Recognition of a PqqD Family Protein by a Nanobody

A surface that mixes carboxylates with exposed hydrocarbon makes conflicting demands on a binder. Acidic groups need polar partners to replace the water they lose, while the nonpolar patches beside them are best covered by other nonpolar groups. The site considered here, formed from helices, strands and loops of a PqqD family protein from Myxococcota, posed this problem to a nanobody. All structures and binding outcomes described below came from computational prediction, and none was measured.

Target sequence: MSVRVSPRVYARAFGDEIVLLDFGVGEYFGLDPIGAEIWRRLEAGETLARIADSLVERYEVTREVALGDIVALVDEMRDKGLLEGPTH

Starting nanobody sequence: QVQLVETGGGLVQAGGSLRLSCAASGNFFILPRFGWYRQAPGKQRELVAAIRLRGLTGYADSVQGRFTISRDNAKNAVYLQMNSLTPEDTAVYFCNASVSHLYWMPDDGEYWGQGTQVTVSS

Modelled complex:
């Protein structure tokens, strides 16, 4: 099941990184270049599995490594209220 | 509390290579994220490369294809292999580690090394 970006969260590019602004709680967060790529694909509606497949095509990484790191990042994003939708 | 120590900096001619190392101590768990940042004289500190818990990496455009970040979880260490160096790579390089998968948060624990100088002569 896919997750969705919270409608109160806005992203602004800073070079190869992005800053996420959460207007609901008045907080902001940073993402390095690969985190920014993951966020952009989540905004586009891609599933975690598809994001992992895309990263494997672009980088020297196994699917298991990519998916594991994506899940860990997404779990923290959900804990901070940046994403909506069911998982566990 | 985590302490980070960088090694491997120095003087190298353009076109050369260096390998930076950073060892983390004072923690018993594998850190979710390491990064390398650099700061040239008169410039703001910039991200060079980051690596996540399981090995997924990201790079600044200026170093893509020339630098490789890696980690050794058993040693709680992170490395930066720098190839095809140019004078524009001259900077102090800082190791960074976070207890969070997001690299900046209001209550996030983030740790920095003291930096190691890299100087690339033409």
């Amino acid at each position: 099941m896919s997750v969705r970006v919270s409608p109160r969260v806005y992203a602004r590019a800073f070079g190869d990184e992005i800053v996420l602004l959460d207007f609901g709680v008045g907080e902001y967060f940073g993402l390095d270049p690969i985190g920014a790529e993951i966020w952009r694909r989540l905004e586009a509606g891609e599933t975690l599995a598809r994001i992992a497949d895309s990263l494997v095509e672009r980088y020297e990484v196994t699917r298991e490594v990519a998916l594991g790191d994506i899940v860990a990042l997404v779990d923290e994003m959900r804990d901070k209220g940046l994403l909506e939708g069911p998982t566990h | 509390q985590v302490q980070l120590v960088e090694t491997g900096g120095g003087l190298v001619q353009a076109g050369g290579s260096l390998r930076l190392s950073c060892a983390a101590s004072g923690n018993f768990f594998i850190l979710p994220r390491f990064g390398w940042y650099r700061q040239a004289p008169g410039k703001q500190r910039e991200l060079v490369a980051a690596i996540r818990l399981r090995g997924l990496t990201g790079y600044a455009d200026s170093v893509q294809g020339r630098f490789t970040i890696s980690r050794d979880n058993a040693k709680n260490a992170v490395y930066l292999q720098m190839n095809s160096l140019t004078p524009e790579d001259t900077a102090v390089y800082f190791c960074n580690a976070s207890v969070s998968h997001l690299y900046w948060m209001p209550d996030d624990g983030e740790y920095w090394g003291q930096g190691t100088q890299v100087t690339v002569s033409s």

Residues were numbered sequentially along each chain, without an antibody numbering scheme. In the starting model, the nanobody's Arg33 in CDR1 and Arg52 in CDR2 formed salt bridges with target Asp32. CDR2 also lay against target Ile34 and Asp69, while CDR3 reached from the helix bearing target Glu76 to the strand bearing Gly30. Each mutant was made from the running best, initially this design, and compared with it.

The CDR2 substitution R52L was predicted to be harmful. Arg52 had paired with target Asp32 and rested against Ile34 and Asp69, whereas the mutant could not be placed reliably on the target. Leucine offers hydrocarbon but no hydrogen bond donor, so it probably left the carboxylate short of a partner.

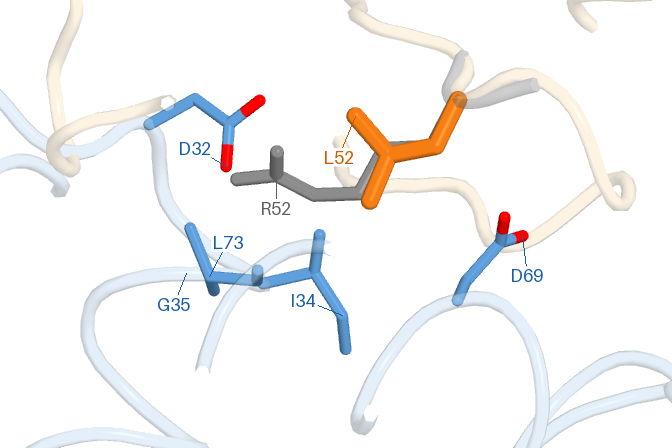
R52L overlaid on the earlier pose near target Asp32, Ile34 and Asp69, with the old side chain gray, the new one orange and target residues blue. Throughout, dashed lines are the polar contacts of just the one model drawn; the text counts only contacts that most of the models share.

G58Y, also in CDR2, was expected to give a stronger binder and became the running best. Gly58 had only grazed target Ile34, but the tyrosine lay against both Pro33 and Ile34. Elsewhere, binder Arg33 settled against target Asp32, while binder Ala50 and Met105 lost contact with target Asp32 and Lys80, respectively. The gain plausibly came from covering a nonpolar patch that glycine had left open.

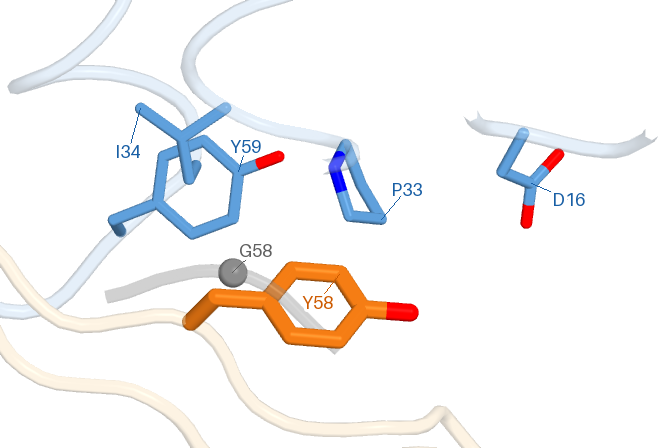
G58Y beside target Asp16, Pro33, Ile34 and Tyr59.

At the same position, Y58N was predicted to be harmful. The nanobody adopted a different pose, in which Asn58 had no lasting contact with the target. A short, polar amide was presumably a poor replacement for the ring that had covered target Pro33 and Ile34.

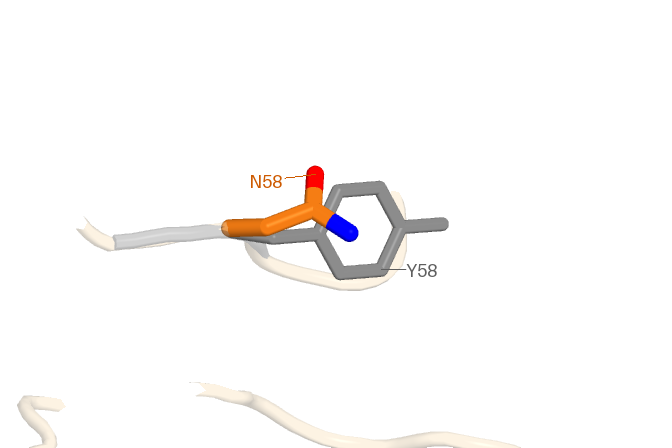
Y58N, with the old binder overlaid on the new pose and no target residue near enough to draw.

The CDR1 mutant R33D was expected to be a much weaker binder. Arg33 had leaned on target Asp32 and formed a salt bridge with it, and no dependable pose emerged once it was replaced. Reversing the charge would have set one carboxylate against another, probably turning attraction into repulsion.

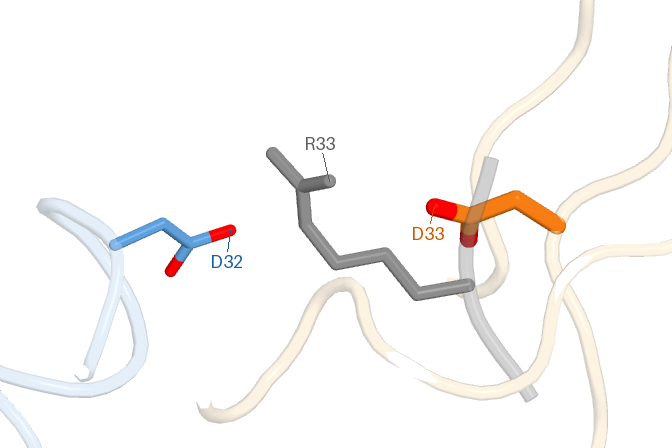
R33D next to target Asp32.

L56W/Y58W/L102K was predicted to be very harmful, and its binding mode was uncertain. In CDR2, Leu56 had contacted target Ile34, Leu55, Val61 and Asp69, with Tyr58 nearby on Pro33 and Ile34. In CDR3, Leu102 had occupied a largely hydrophobic pocket lined by target Phe29, Leu31, Leu73, Met77 and Leu82. Crowding by the tryptophans or burial of the lysine's charge could have been responsible, but their effects could not be separated.

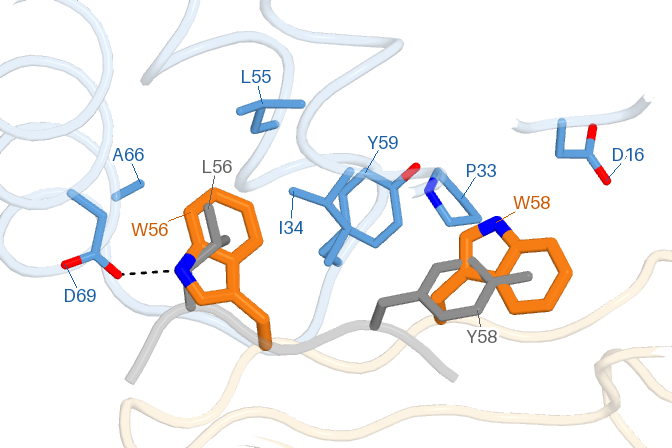
L56W and Y58W among target Pro33, Ile34, Leu55, Tyr59 and Asp69.

The CDR3 substitution H101Y was predicted to be helpful and was carried forward. Like the histidine, Tyr101 touched target Ala72 and made a backbone hydrogen bond to Glu76, but it now lay against Glu76 in place of Leu73. Binder Arg54 gained a salt bridge to target Asp69 as the backbone hydrogen bonds from binder Arg54 and Gly55 to that residue disappeared. Binder Met105 also reached target Val19. The benefit may have owed as much to this resettling as to the larger ring.

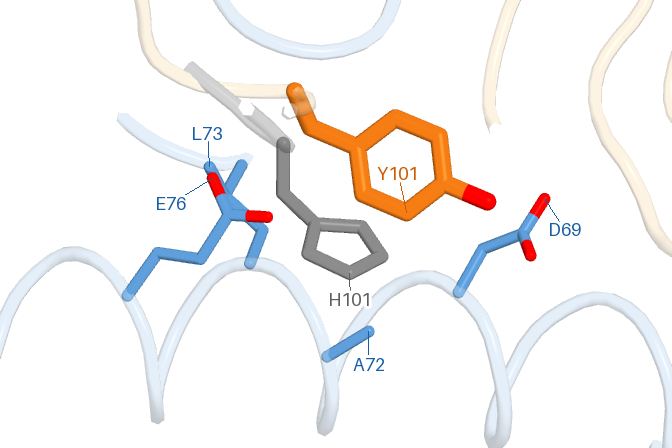
H101Y alongside target Asp69, Ala72, Leu73 and Glu76.

A much weaker binder was expected from Y58H/L102K/M105V, which yielded no convincing pose. The mutant shrank the ring over target Pro33 and Ile34, again introduced lysine at the hydrophobic pocket, and shortened a CDR3 methionine that had contacted target Val19, Tyr28 and Gly30. The recurrence of L102K made it a suspect, although it was not tested alone.

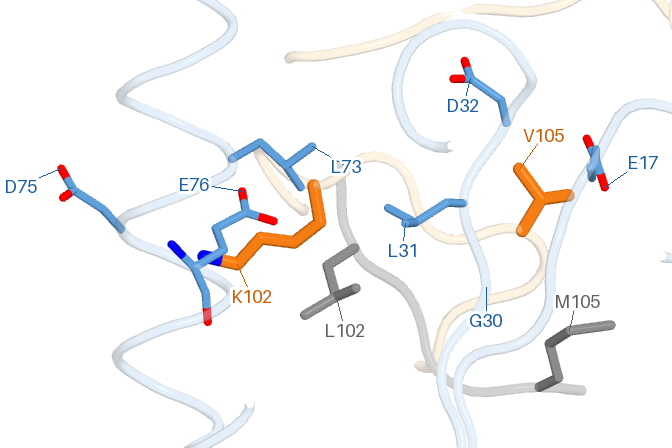
L102K and M105V overlaid on the earlier pose near target Glu17, Gly30, Leu31, Leu73 and Glu76.

R52H was predicted to be harmless, though no real improvement, and the running best kept its arginine. His52 replaced the salt bridge to target Asp32 with a hydrogen bond and stayed against Ile34 and Asp69. Binder Arg54 lost its salt bridge to target Asp69, while the backbone hydrogen bonds from Arg54 and Gly55 returned. Set beside the leucine result, this suggested that position 52 needed a polar partner for Asp32 more than a full positive charge.

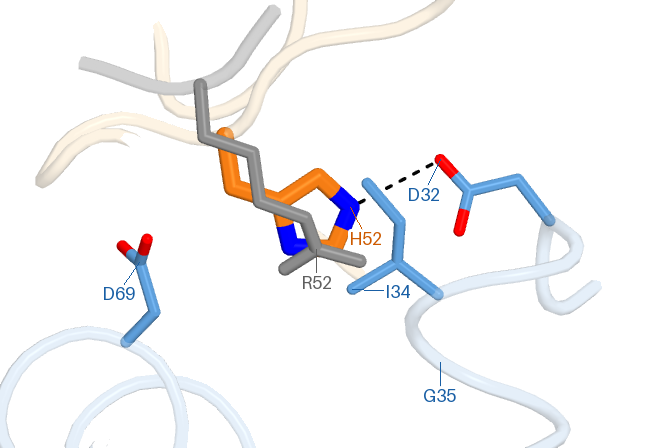
R52H beside target Asp32, Ile34 and Asp69.

Within CDR3, S100V/Y103T/P106A was predicted to be severely harmful and left the pose unresolved. Ser100 had only brushed target Glu76, and Pro106 had made no persistent contact. Tyr103, however, had hydrogen bonded to target Glu17, paired its backbone with that of Gly30, and lain against Gly30 and Leu31. Losing its long aromatic side chain was a likely cause, though the other substitutions could have altered the loop's shape.

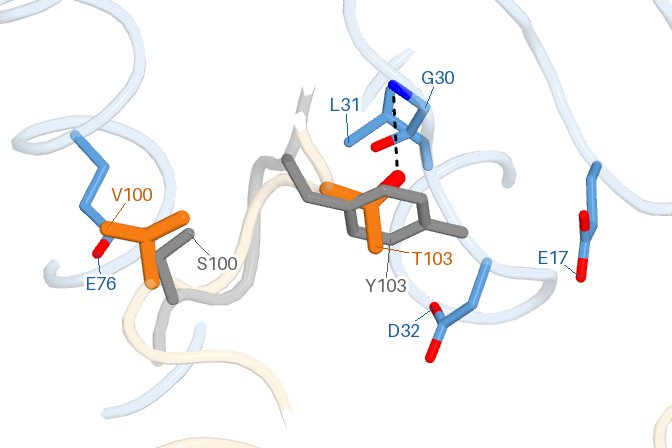
Y103T and S100V near target Glu17, Gly30, Leu31, Asp32 and Glu76.

R54D/L56I/Y103D was expected to bind more weakly. The nanobody moved to another pose, in which none of the new residues held a steady contact. Gone were the salt bridge from Arg54 to target Asp69, the packing of Leu56 on target Ile34 and Val61, and the hydrogen bonds of Tyr103. Placing aspartates where target Asp69 and Glu17 had found partners probably caused repulsion, but no single substitution could be blamed.

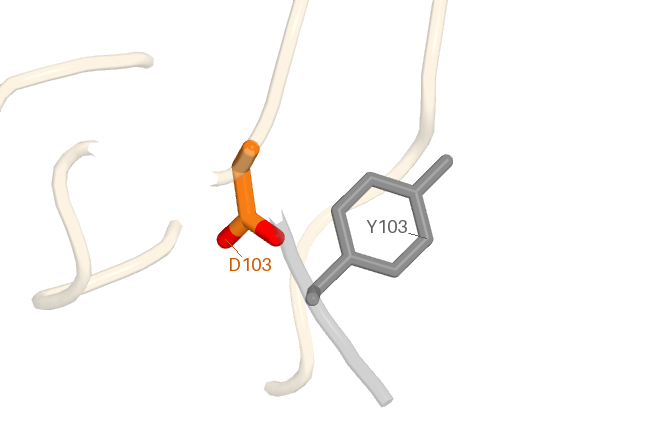
Y103D, with the old binder overlaid on the new pose and no target residue within drawing range.

For Y58S, the predicted effect was very harmful, and no trustworthy pose was found. Serine kept a hydroxyl but discarded the ring that had covered target Pro33 and Ile34. Together with the asparagine mutant, it pointed to a preference for a broad nonpolar surface here. Lost packing was probably not the whole explanation, since the starting design had held its pose with glycine.

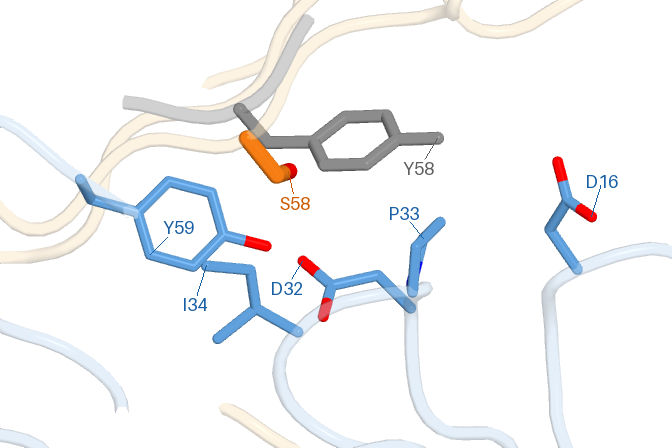
Y58S near target Asp16, Pro33, Ile34 and Tyr59.

The CDR2 mutant R54N was expected to be a far weaker binder. Arg54 had stretched along target Val65 and Gly68 and formed a salt bridge with Asp69, whereas the asparagine mutant had no well-defined placement. The neutral amide apparently lacked the reach, the charge or both to engage this helix.

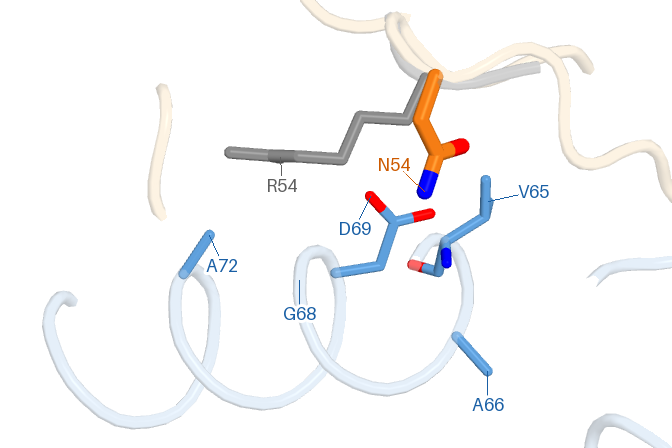
R54N overlaid on the earlier pose beside target Val65, Gly68 and Asp69.

S100G in CDR3 was predicted to be helpful, and this mutant became the running best. Serine and glycine both made only glancing contact with target Glu76, so the local contacts did not explain the gain. Binder Arg52 added a salt bridge to target Asp69, and binder Tyr103 settled against target Asp32 and hydrogen bonded to its backbone. Binder Tyr101 and Met105 gave up packing on target Glu76 and Val19, respectively. Glycine's backbone freedom may have let the loop seat itself better.

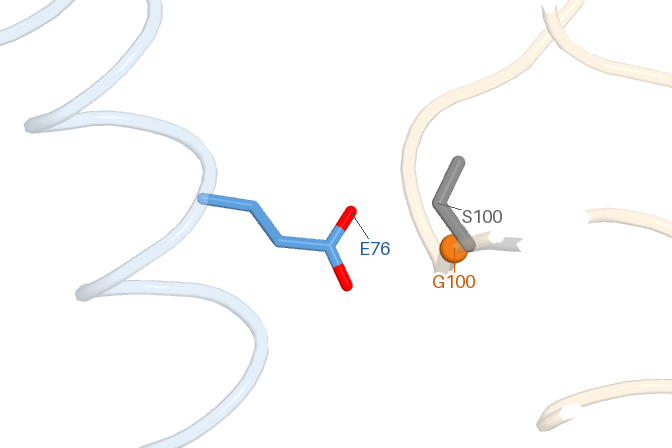
S100G next to target Glu76.

On this new background, R52L was again predicted to be harmful. This time a pose was retained, with Leu52 against target Ile34 and Asp69 but without the arginine's salt bridges to Asp32 and Asp69. Binder Arg54 also traded its salt bridge for a backbone hydrogen bond to target Asp69, and binder Leu102 lost target Met77. Nonpolar contact alone seemed insufficient between these carboxylates.

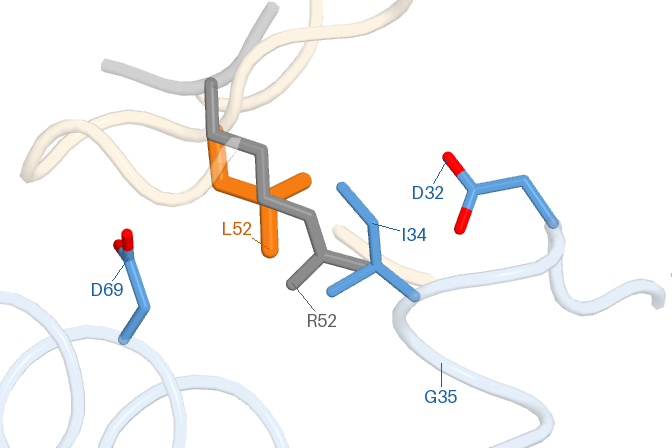
R52L among target Asp32, Ile34 and Asp69.

L56M/T57I/G109N was expected to be a stronger binder, and all three substitutions were carried forward. Leu56 had touched target Ile34 and Val61, and Met56 kept these while extending to Tyr59, Val65, Ala66 and Asp69. Ile57, like the threonine, only skimmed target Ile34 and Tyr59, and position 109 in CDR3 had no stable contact before or after. Binder Tyr103 also gained packing on target Glu17. The long, flexible methionine appeared to fill the hollow between the helices better, although its contribution was not isolated.

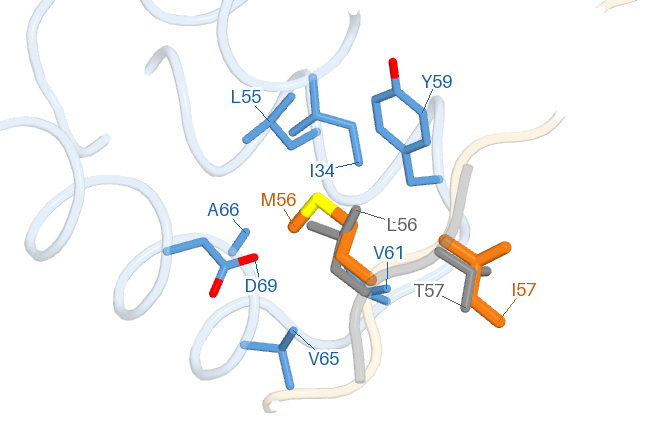
L56M and T57I near target Ile34, Tyr59, Val61, Val65, Ala66 and Asp69.

The CDR3 substitution W104D was predicted to be highly harmful. Trp104 had covered target Phe14, Glu17, Val19 and Gly30. Asp104 instead touched target Phe29 and formed a salt bridge with Lys80, but came close to the like charge of Glu27. Binder Met105 gained contacts with target Tyr28, while binder Tyr37, Arg54 and Met56 lost interactions with target Glu17, Asp69 and Val65, respectively. The new ion pair apparently could not repay the loss of the indole's broad contact.

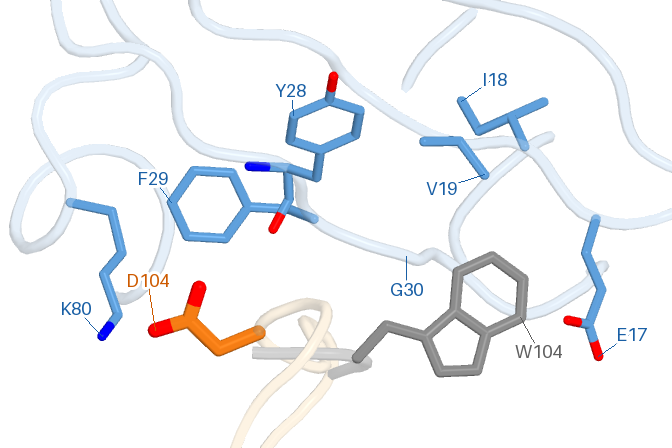
W104D near target Glu17, Val19, Phe29, Gly30 and Lys80.

R52F/Y58F/L102E was expected to bind much more weakly and produced no credible pose. It removed the salt bridges of Arg52, deleted the Tyr58 hydroxyl, which by then probably supplied that residue's hydrogen bond to target Asp16, and put a carboxylate at the hydrophobic pocket beside target Glu76. Each change was a plausible liability, and their shares remained unknown.

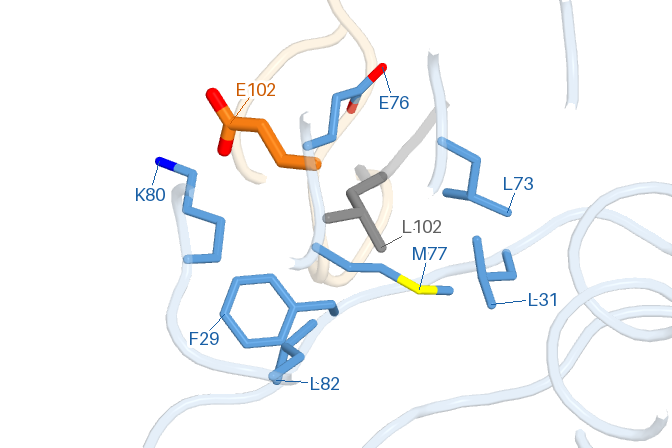
L102E overlaid on the earlier pose among target Phe29, Leu31, Leu73, Glu76, Met77 and Leu82.

The best design overall carried L56M/T57I/G58Y/S100G/H101Y/G109N. It was expected to be a much stronger binder than the starting nanobody, and its interface was modelled with confidence.

Final nanobody sequence: QVQLVETGGGLVQAGGSLRLSCAASGNFFILPRFGWYRQAPGKQRELVAAIRLRGMIYYADSVQGRFTISRDNAKNAVYLQMNSLTPEDTAVYFCNASVGYLYWMPDDNEYWGQGTQVTVSS

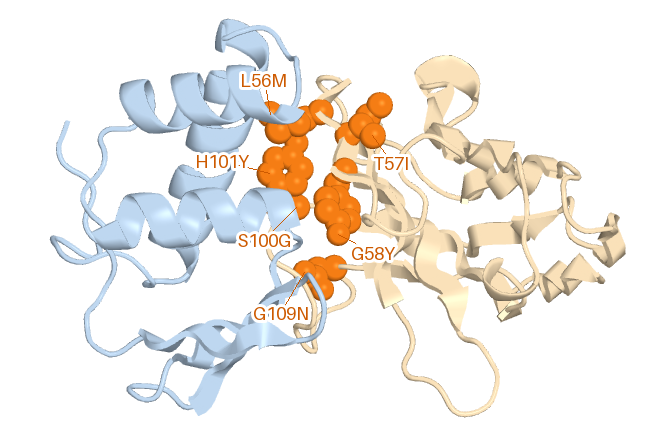
The final complex, with the target pale blue, the binder pale orange and side chains that differ from the start shown as orange spheres.

For the target's acidic groups, the predictions favored arginine at binder positions 33 and 54, facing Asp32 and Asp69, and arginine or histidine at 52. For the nonpolar patches, they favored tyrosine at binder position 58 over target Pro33 and Ile34, and tryptophan at 104 over the strands. Tyrosine at 101 suited the helix bearing target Ala72, and glycine was preferred to serine at 100. With support only from combined substitutions, they also favored methionine at 56 between the helices, leucine at 102 in the hydrophobic pocket, and tyrosine at 103 against target Glu17 and Gly30. They disfavored carboxylates facing the target's acids, leucine at 52, a short neutral side chain at 54, small polar replacements for the rings at 58 and 104, and, less certainly, any charge at 102.